# Fitting a helical minibinder to the strands of PaaI

How does a helix grip a row of β-strands on which greasy, polar and charged groups lie side by side? It has to cover the hydrocarbon without leaving the polar groups stranded, away from water and without a partner. That was the problem posed by this site on PaaI, a bacterial acyl-coenzyme A thioesterase. All the structures and binding effects here were computed rather than measured, and they may be mistaken.

The target sequence: MMASSRANLEFLKRYFARDVFAESCGIELVEASNGTATAVVRIEERHLNGIGIVHGGLLFTLADMAFAAAAHTRGHVSVSVSSTISYIKAGRGKTLLAKAREIARNRRLATYAVDLVDETGEVIAAFQGLAYVKNDPLPDLGE

The starting binder: NKEKVEKLIEKIEKAIAKSKDEELKAMGQTLVNGTRRLAKFLDDEELEDVIEDLEDFLEEVKKNQ

Computed backbone of the complex, before any changes:
């Protein structure tokens, strides 16, 4: 039987549903397992900055959700320590994705790379995140 | 242990400066920046764990040179 301490997509959706900021942005978690995660947002006028391109803060929040979800797939509470985002080009299309992958998961330090891509798969931003892994297991949400 | 963490961070900074792998450099800088500040708030047991993690990262950086 697979280990019950690992978190799946449905658990993580419930866990992160408490993130009202990400929810208010329209961000949805659509994949999460084994150190990977994908978050998606459908771009609306409210997501644009003052010059009419996708707000950098939205892109950061999208990447941060994917990063956080990927870190939590391993079953322990993890907290963000530092993150860096590089904005490469304006996003195309109406749907943007953040695809997180685990670079390393050590005893305390875990690192994730997140590619932000448009519907065609073109990379529009790159994000690096460092998480600190706590001893605490993920809480029981009444399942 | 905080001094050992800073020494490892300095070694990592030197190693990533030599790397031609831009993703590894960016990840290494993110790790260095966060760990340097985080270490100030860790106890000795946590610092020992972080030291091992930093040693592992440094080995990975050196393998990719």
């Amino acid at each position: 039987m697979m280990a019950s301490s690992r978190a799946n997509l449905e658990f993580l959706k419930r866990y992160f549903a408490r993130d009202v900021f990400a929810e208010s942005c329209g961000i949805e978690l659509v994949e999460a397992s084994n150190g990977t995660a994908t978050a998606v947002v459908r771009i609306e006028e409210r997501h644009l900055n003052g010059i009419g391109i996708v707000h950098g803060g939205l892109l950061f929040t999208l990447a941060d959700m994917a990063f956080a979800a990927a870190a939590h797939t391993r079953g322990h509470v993890s907290v963000s320590v530092s993150s860096t985002i590089s904005y490469i080009k304006a996003g195309r299309g109406k749907t943007l994705l953040a695809k997180a992958r685990e670079i390393a998961r050590n005893r305390r330090l875990a690192t994730y790379a997140v590619d932000l891509v448009d519907e065609t798969g073109e990379v529009i931003a790159a994000f690096q995140g460092l998480a600190y892994v706590k001893n605490d297991p993920l809480p029981d949400l009444g399942e | 242990n905080k001094e050992k963490v800073e020494k490892l961070i300095e070694k990592i900074e030197k190693a990533i400066a030599k790397s031609k792998d831009e993703e590894l450099k960016a990840m290494g800088q993110t790790l260095v920046n966060g760990t340097r500040r985080l270490a100030k708030f860790l106890d000795d047991e946590e610092l020992e764990d972080v030291i091992e993690d930093l040693e592992d990262f440094l080995e990975e950086v050196k393998k990719n040179q």

The 65-residue binder met the strands mainly through its second helix, while its third reached a target loop running from Asn106 to Arg108. Every residue we name above position 80 belongs to the target, and the rest to the binder. Each mutant was built from, and compared with, the best design so far, which we call the parent.

## 1. Positions 26, 27 and 30

We begin with alanine 26 to leucine, methionine 27 to isoleucine and threonine 30 to isoleucine. In helix 2, Ala26 touched the target's Gln128, and Met27 lay across Ile103, Thr111, Tyr112, Ala113 and Gln128. Thr30 sat against Ser82, Gln128 and Gly129, with a backbone hydrogen bond to Ser82 and another hydrogen bond to Thr84.

Following these replacements, the complex showed impaired predicted binding, and the parent stayed. Leu26 added a contact with Ile103, Ile27 reached only Ile103 and Ala104, and Ile30 shifted to Thr111, Gln128 and Leu130 without its hydrogen bonds. The helix may have slipped, though we cannot blame any one replacement.

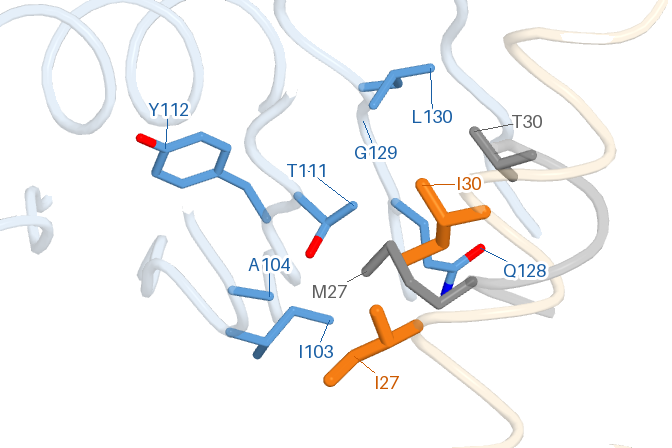
Threonine 30 to isoleucine and methionine 27 to isoleucine near Ile103, Thr111 and Gln128, with old side chains gray, new ones orange and target residues blue. Only one of the repeated predictions is pictured each time, with dashes for its possible hydrogen bonds; the description keeps to bonds found in a majority of the models.

## 2. Position 31

Leucine 31 to valine shortened a helix 2 side chain that only grazed Thr111 and Leu130.

Relative to the parent, the predicted interaction was neither stronger nor weaker, and leucine was kept. Valine grazed the same residues, so there was probably little to lose.

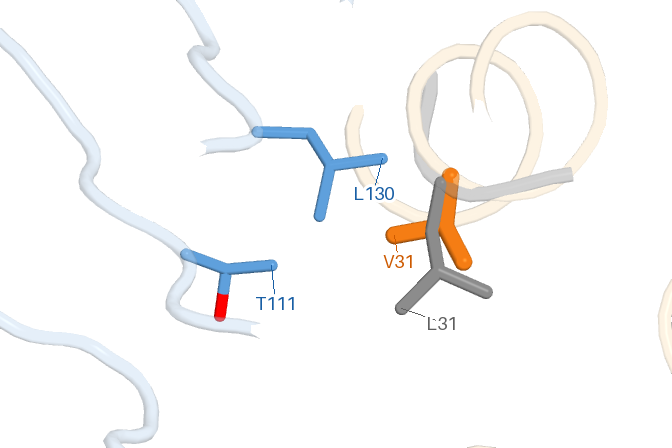
Leucine 31 to valine, beside the target's Thr111 and Leu130.

## 3. Positions 23, 27 and 38

This mutant combined glutamate 23 to aspartate, methionine 27 to lysine and leucine 38 to isoleucine. Glu23 formed a salt bridge with Arg101, Met27 covered the patch around Ile103, and Leu38 rested against Val81 and Tyr132.

Modeling suggested that the binder lost much of its affinity, and the mutant was dropped. It could not be placed reliably on the target. Burying lysine's charge on a largely nonpolar patch is a plausible cause, although the other replacements may have contributed.

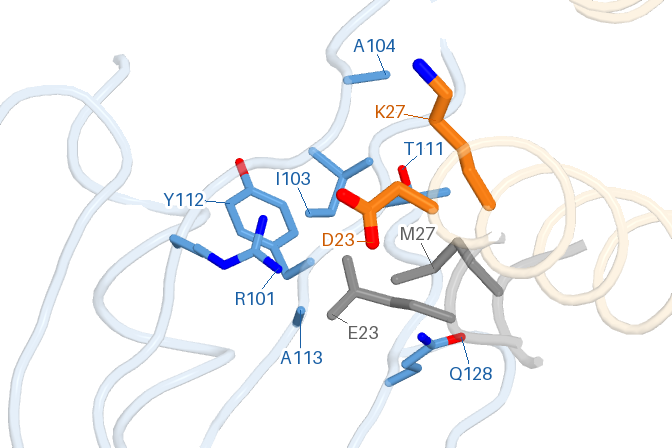
Methionine 27 to lysine and glutamate 23 to aspartate, with the target's Arg101, Ile103 and Ala113.

## 4. Positions 27, 31 and 42

Next came methionine 27 to aspartate, leucine 31 to alanine and leucine 42 to glutamine. Met27 lay on its strand patch, Leu31 brushed Thr111 and Leu130, and Leu42, in a binder loop, touched Tyr132.

With these replacements, the complex showed severely impaired predicted binding, so the parent remained. Again no dependable binding mode emerged. Stripping this much hydrocarbon and putting a carboxylate at position 27 probably left little reason to shed water.

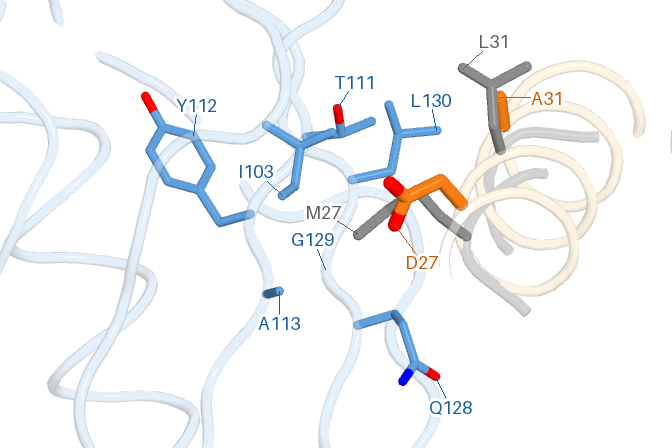
Methionine 27 to aspartate and leucine 31 to alanine, laid onto the parent's pose near Ile103, Thr111 and Leu130.

## 5. Position 30

Here threonine 30 to isoleucine stood alone, at the residue hydrogen-bonded to Ser82 and Thr84.

Compared with the parent, the modeled interaction was far weaker, and threonine stayed. Ile30 touched Ser82, Ser83, Thr84 and Leu130 but made neither hydrogen bond. Both side chains branch at the β-carbon, so we infer that this polar spot needs threonine's hydroxyl, its smaller size, or both.

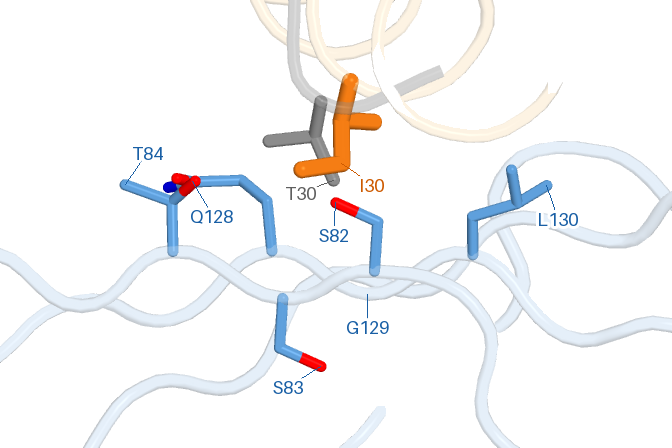
Threonine 30 to isoleucine, among the target's Ser82, Ser83, Thr84 and Leu130.

## 6. Position 35

Threonine 35 to methionine lengthened a helix 2 residue that had only a glancing contact with Leu109 and Leu130.

The models suggested that the binder retained about the same affinity, and the replacement was not adopted. Met35 settled against both leucines. Perhaps the cost of ordering a flexible side chain offset the extra packing.

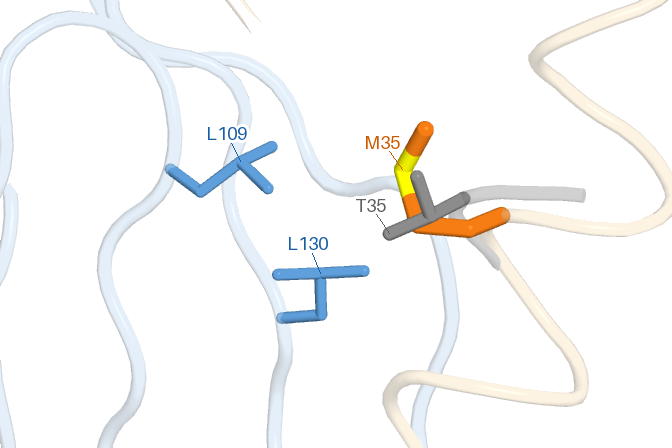
Threonine 35 to methionine, facing the target's Leu109 and Leu130.

## 7. Positions 26, 46 and 56

We turn to alanine 26 to valine, glutamate 46 to glycine and aspartate 56 to glutamate. Ala26 touched Gln128, while in helix 3 Glu46 hydrogen-bonded to Tyr132 and Asp56 skimmed Asn106.

After these replacements, predicted binding was impaired, and the parent stood. Val26 still met Gln128 and Glu56 gained a hydrogen bond to Asn106, but Gly46 hardly reached Tyr132, and Thr30 lost its bonds to Ser82 and Thr84. Valine may have nudged helix 2, or glycine loosened helix 3.

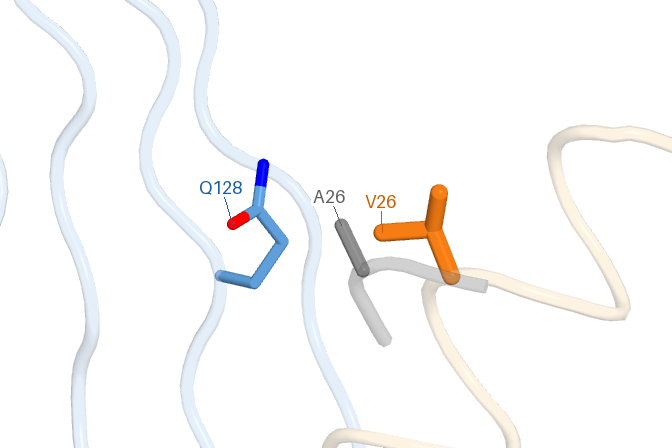
Alanine 26 to valine, next to the target's Gln128.

## 8. Position 53

Aspartate 53 to serine altered the helix 3 residue that nestled against the target loop and hydrogen-bonded to the backbone of Arg107, Arg108 and Leu109.

Relative to the parent, this made the predicted interaction weaker, and aspartate was retained. Ser53 still touched Asn106 and Leu109 but bonded only to the Arg108 backbone. A carboxylate can accept hydrogen bonds from several amides at once, which a short hydroxyl probably could not match.

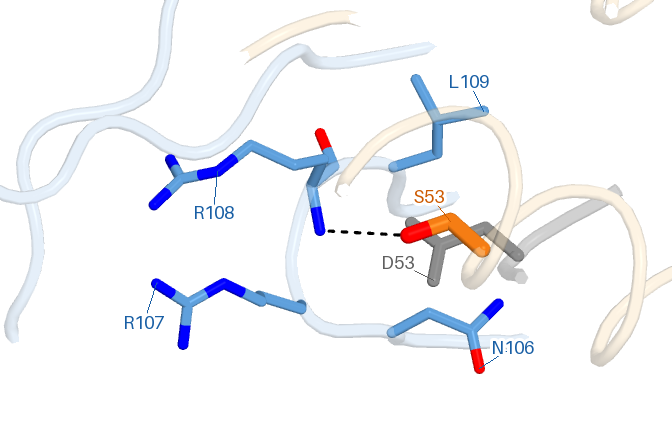
Aspartate 53 to serine, at the target segment from Asn106 to Leu109.

## 9. Positions 23, 52 and 53

This mutant carried glutamate 23 to glutamine, glutamate 52 to histidine and aspartate 53 to glutamate. Glu23 paired with Arg101, Glu52 lightly brushed Arg107, and Asp53 held the loop backbone.

Modeling pointed to a large loss of affinity, and none was kept. Gln23 made only a hydrogen bond to Arg101, His52 found no stable partner, and Glu53 bonded to Arg108 and Leu109 but missed Arg107. Removing negative charge near arginines and lengthening the loop's partner could both have hurt.

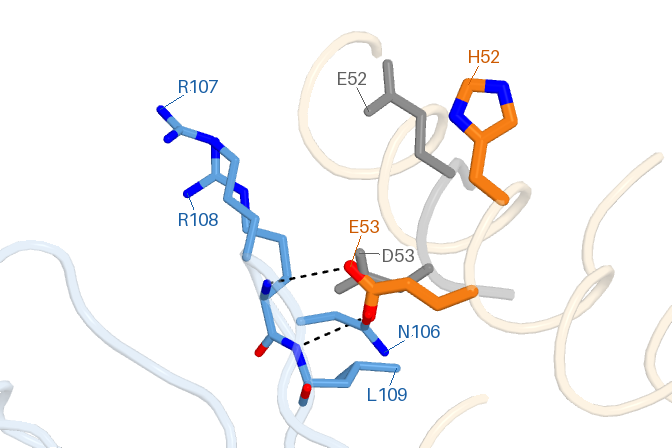
Aspartate 53 to glutamate and glutamate 52 to histidine, near Asn106, Arg107, Arg108 and Leu109.

## 10. Position 38

Leucine 38 to isoleucine moved a methyl group in the side chain lying against Val81 and Tyr132.

Following this replacement, the modeled complex bound less well, so leucine stayed. Ile38 kept both partners, and the contacts therefore do not explain the loss. Shape or helix preference may matter here.

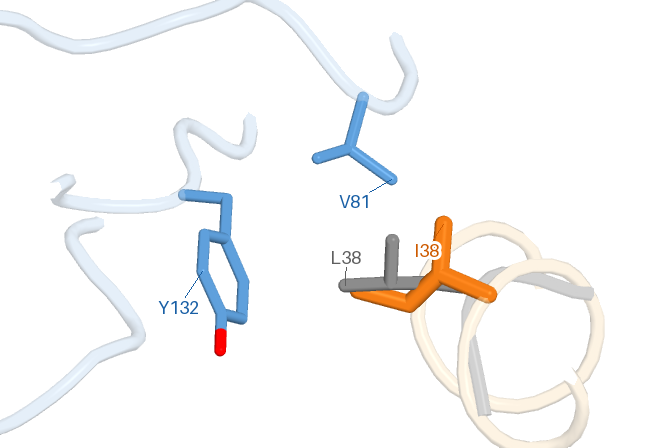
Leucine 38 to isoleucine, against the target's Val81 and Tyr132.

## 11. Positions 23, 46 and 49

Now consider glutamate 23 to isoleucine, glutamate 46 to aspartate and aspartate 49 to valine. Glu23 paired with Arg101, Glu46 bonded to Tyr132, and Asp49 in helix 3 formed salt bridges with Arg107 and Arg108.

Against the parent, the predicted interaction was much weaker, and the mutant was set aside. Asp46 kept the tyrosine bond and gained a salt bridge to Arg108. But Ile23 scarcely met Arg101, and Val49 touched its arginines without balancing their charge, losses that likely outweighed the gain.

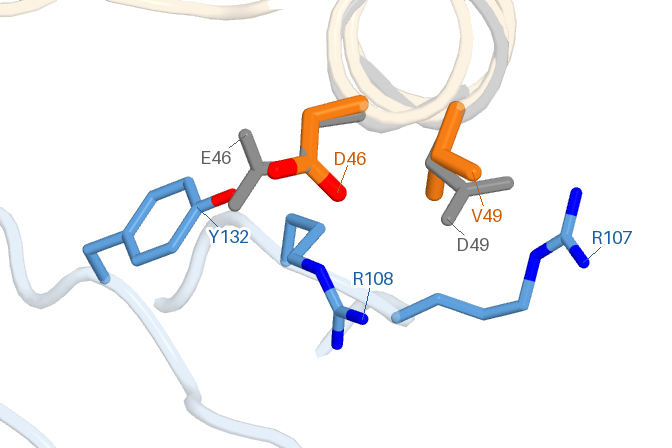
Aspartate 49 to valine and glutamate 46 to aspartate, with the target's Arg107, Arg108 and Tyr132.

## 12. Positions 23, 30 and 34

Here the replacements were glutamate 23 to aspartate, threonine 30 to glycine and glycine 34 to tyrosine. Glu23 engaged Arg101, Thr30 bonded to Ser82 and Thr84, and Gly34, a turn further along helix 2, just skirted Val81, Ser82 and Leu130.

The calculations suggested a steep fall in affinity, and the parent was kept. They found no trustworthy placement for the mutant. Losing the threonine hydroxyl and forcing a ring in beside the strands are both plausible causes.

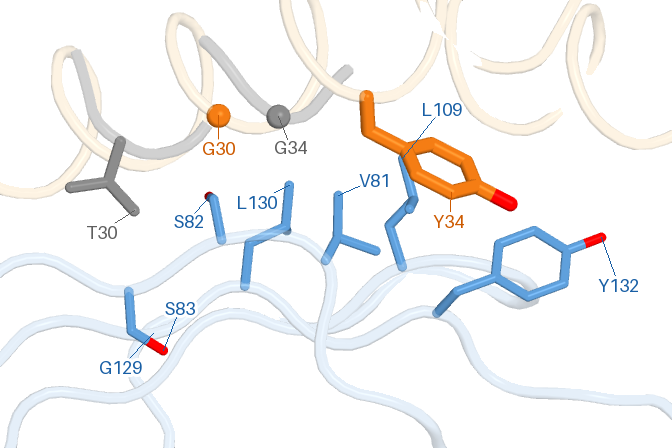
Threonine 30 to glycine and glycine 34 to tyrosine, near the target's Val81, Ser82 and Leu130.

## 13. Position 34

Glycine 34 to glutamate added a charged side chain where the helix passed Val81, Ser82 and Leu130.

With this replacement, predicted binding was badly impaired, and glycine remained. The binder had no well-defined position on the target. Taken with the tyrosine mutant, this suggests little room here, and a buried charge would add to the cost.

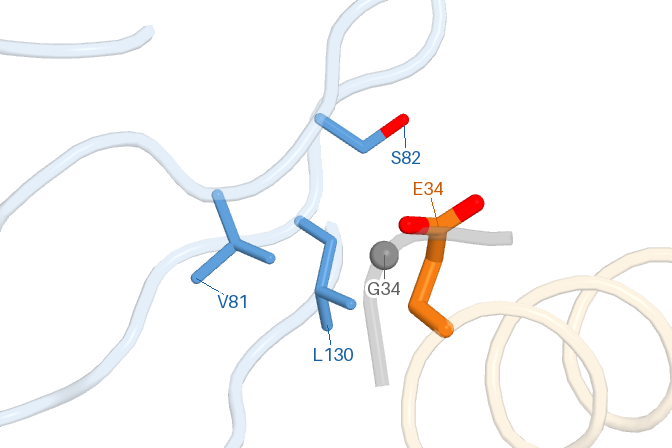
Glycine 34 to glutamate, by the target's Val81, Ser82 and Leu130.

## 14. Position 46

Glutamate 46 to threonine changed the helix 3 residue hydrogen-bonded to Tyr132.

Relative to the parent, the computed interaction was weaker, so glutamate stayed. Thr46 touched Arg108 and Tyr132 without that bond, and binder Leu54 lost touch with Leu109. An acid may simply suit the neighborhood of Arg108 better.

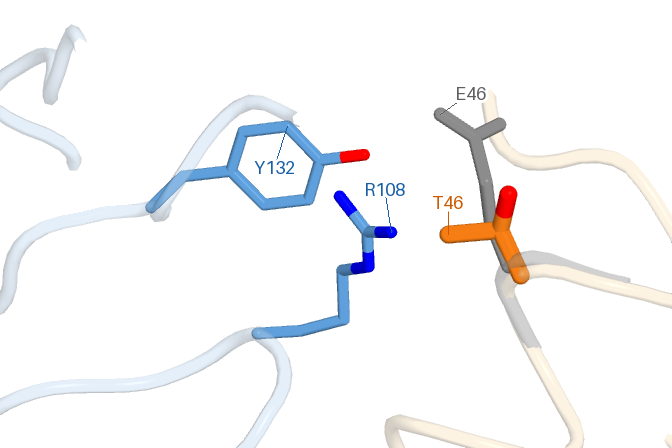
Glutamate 46 to threonine, beside the target's Arg108 and Tyr132.

## 15. Positions 35, 49 and 60

This mutant joined threonine 35 to valine, aspartate 49 to glutamate and glutamate 60 to phenylalanine. Thr35 grazed Leu109 and Leu130, Asp49 paired with Arg107 and Arg108, and Glu60 in helix 3 had no lasting target contact.

Modeling suggested that the binder gained affinity, and this mutant became the parent. Val35 pressed against Leu109, Glu49 preserved the salt bridges, and Phe60 reached Ile103, although Glu46 lost its bond to Tyr132. Covering more nonpolar surface while keeping the charge pairs is a reasonable explanation, but we cannot divide the credit.

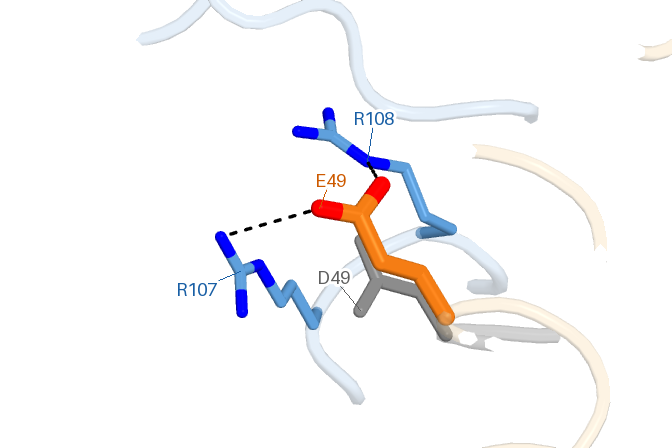
Aspartate 49 to glutamate, facing the target's Arg107 and Arg108.

## 16. Position 27

On the new parent, methionine 27 to isoleucine changed the residue spanning Ile103, Thr111, Tyr112, Ala113 and Gln128.

Following this replacement, the complex showed improved predicted binding, and it was carried forward. Ile27 kept all those partners except Tyr112, while binder Glu23 gained contact with Ala113 and Leu31 with Thr111. A compact, less flexible side chain may have let the helix settle closer. The same replacement appeared in mutant 1, where its companions or the different parent may have masked any benefit.

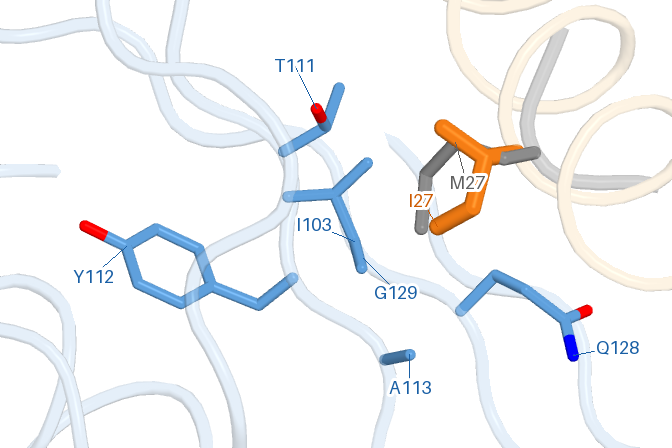
Methionine 27 to isoleucine, over the target's Ile103, Thr111, Ala113 and Gln128.

## What the target asked of a binder

The best design overall carried Ile27, Val35, Glu49 and Phe60. It was predicted to bind far better than the start, with a confidently modeled interface.

Its sequence: NKEKVEKLIEKIEKAIAKSKDEELKAIGQTLVNGVRRLAKFLDDEELEEVIEDLEDFLEFVKKNQ

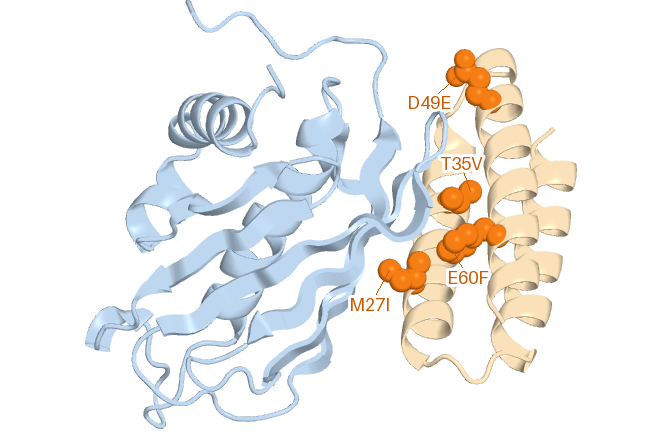
The final complex, with the target pale blue, the binder pale orange and side chains that differ from the start as orange spheres.

Along helix 2, the predictions favored isoleucine at 27 over the Ile103 patch, threonine at 30 to hydrogen-bond with Ser82 and Thr84, glycine at 34, and leucine at 38 against Val81 and Tyr132. Positions 31 and 35 were more forgiving. In the best model, binder Val35 and Leu54 covered Leu109, Phe57 met Ala104, and Phe60 met both Ile103 and Ala104.

Around that packing, the predictions favored acids: aspartate at 53 for the loop backbone, a carboxylate at 49 for Arg107 and Arg108, glutamate over threonine at 46, and glutamate at 23 for Arg101. The evidence for 23 and 49 came only from combined replacements, and Glu23 also lay close to the like charge of the target's Asp115.

The models argued against bulk or charge at 34, losing the hydroxyl at 30, trading away the aspartate at 53 and, less directly, putting a charge at 27 or leaving the target's arginines without acidic partners.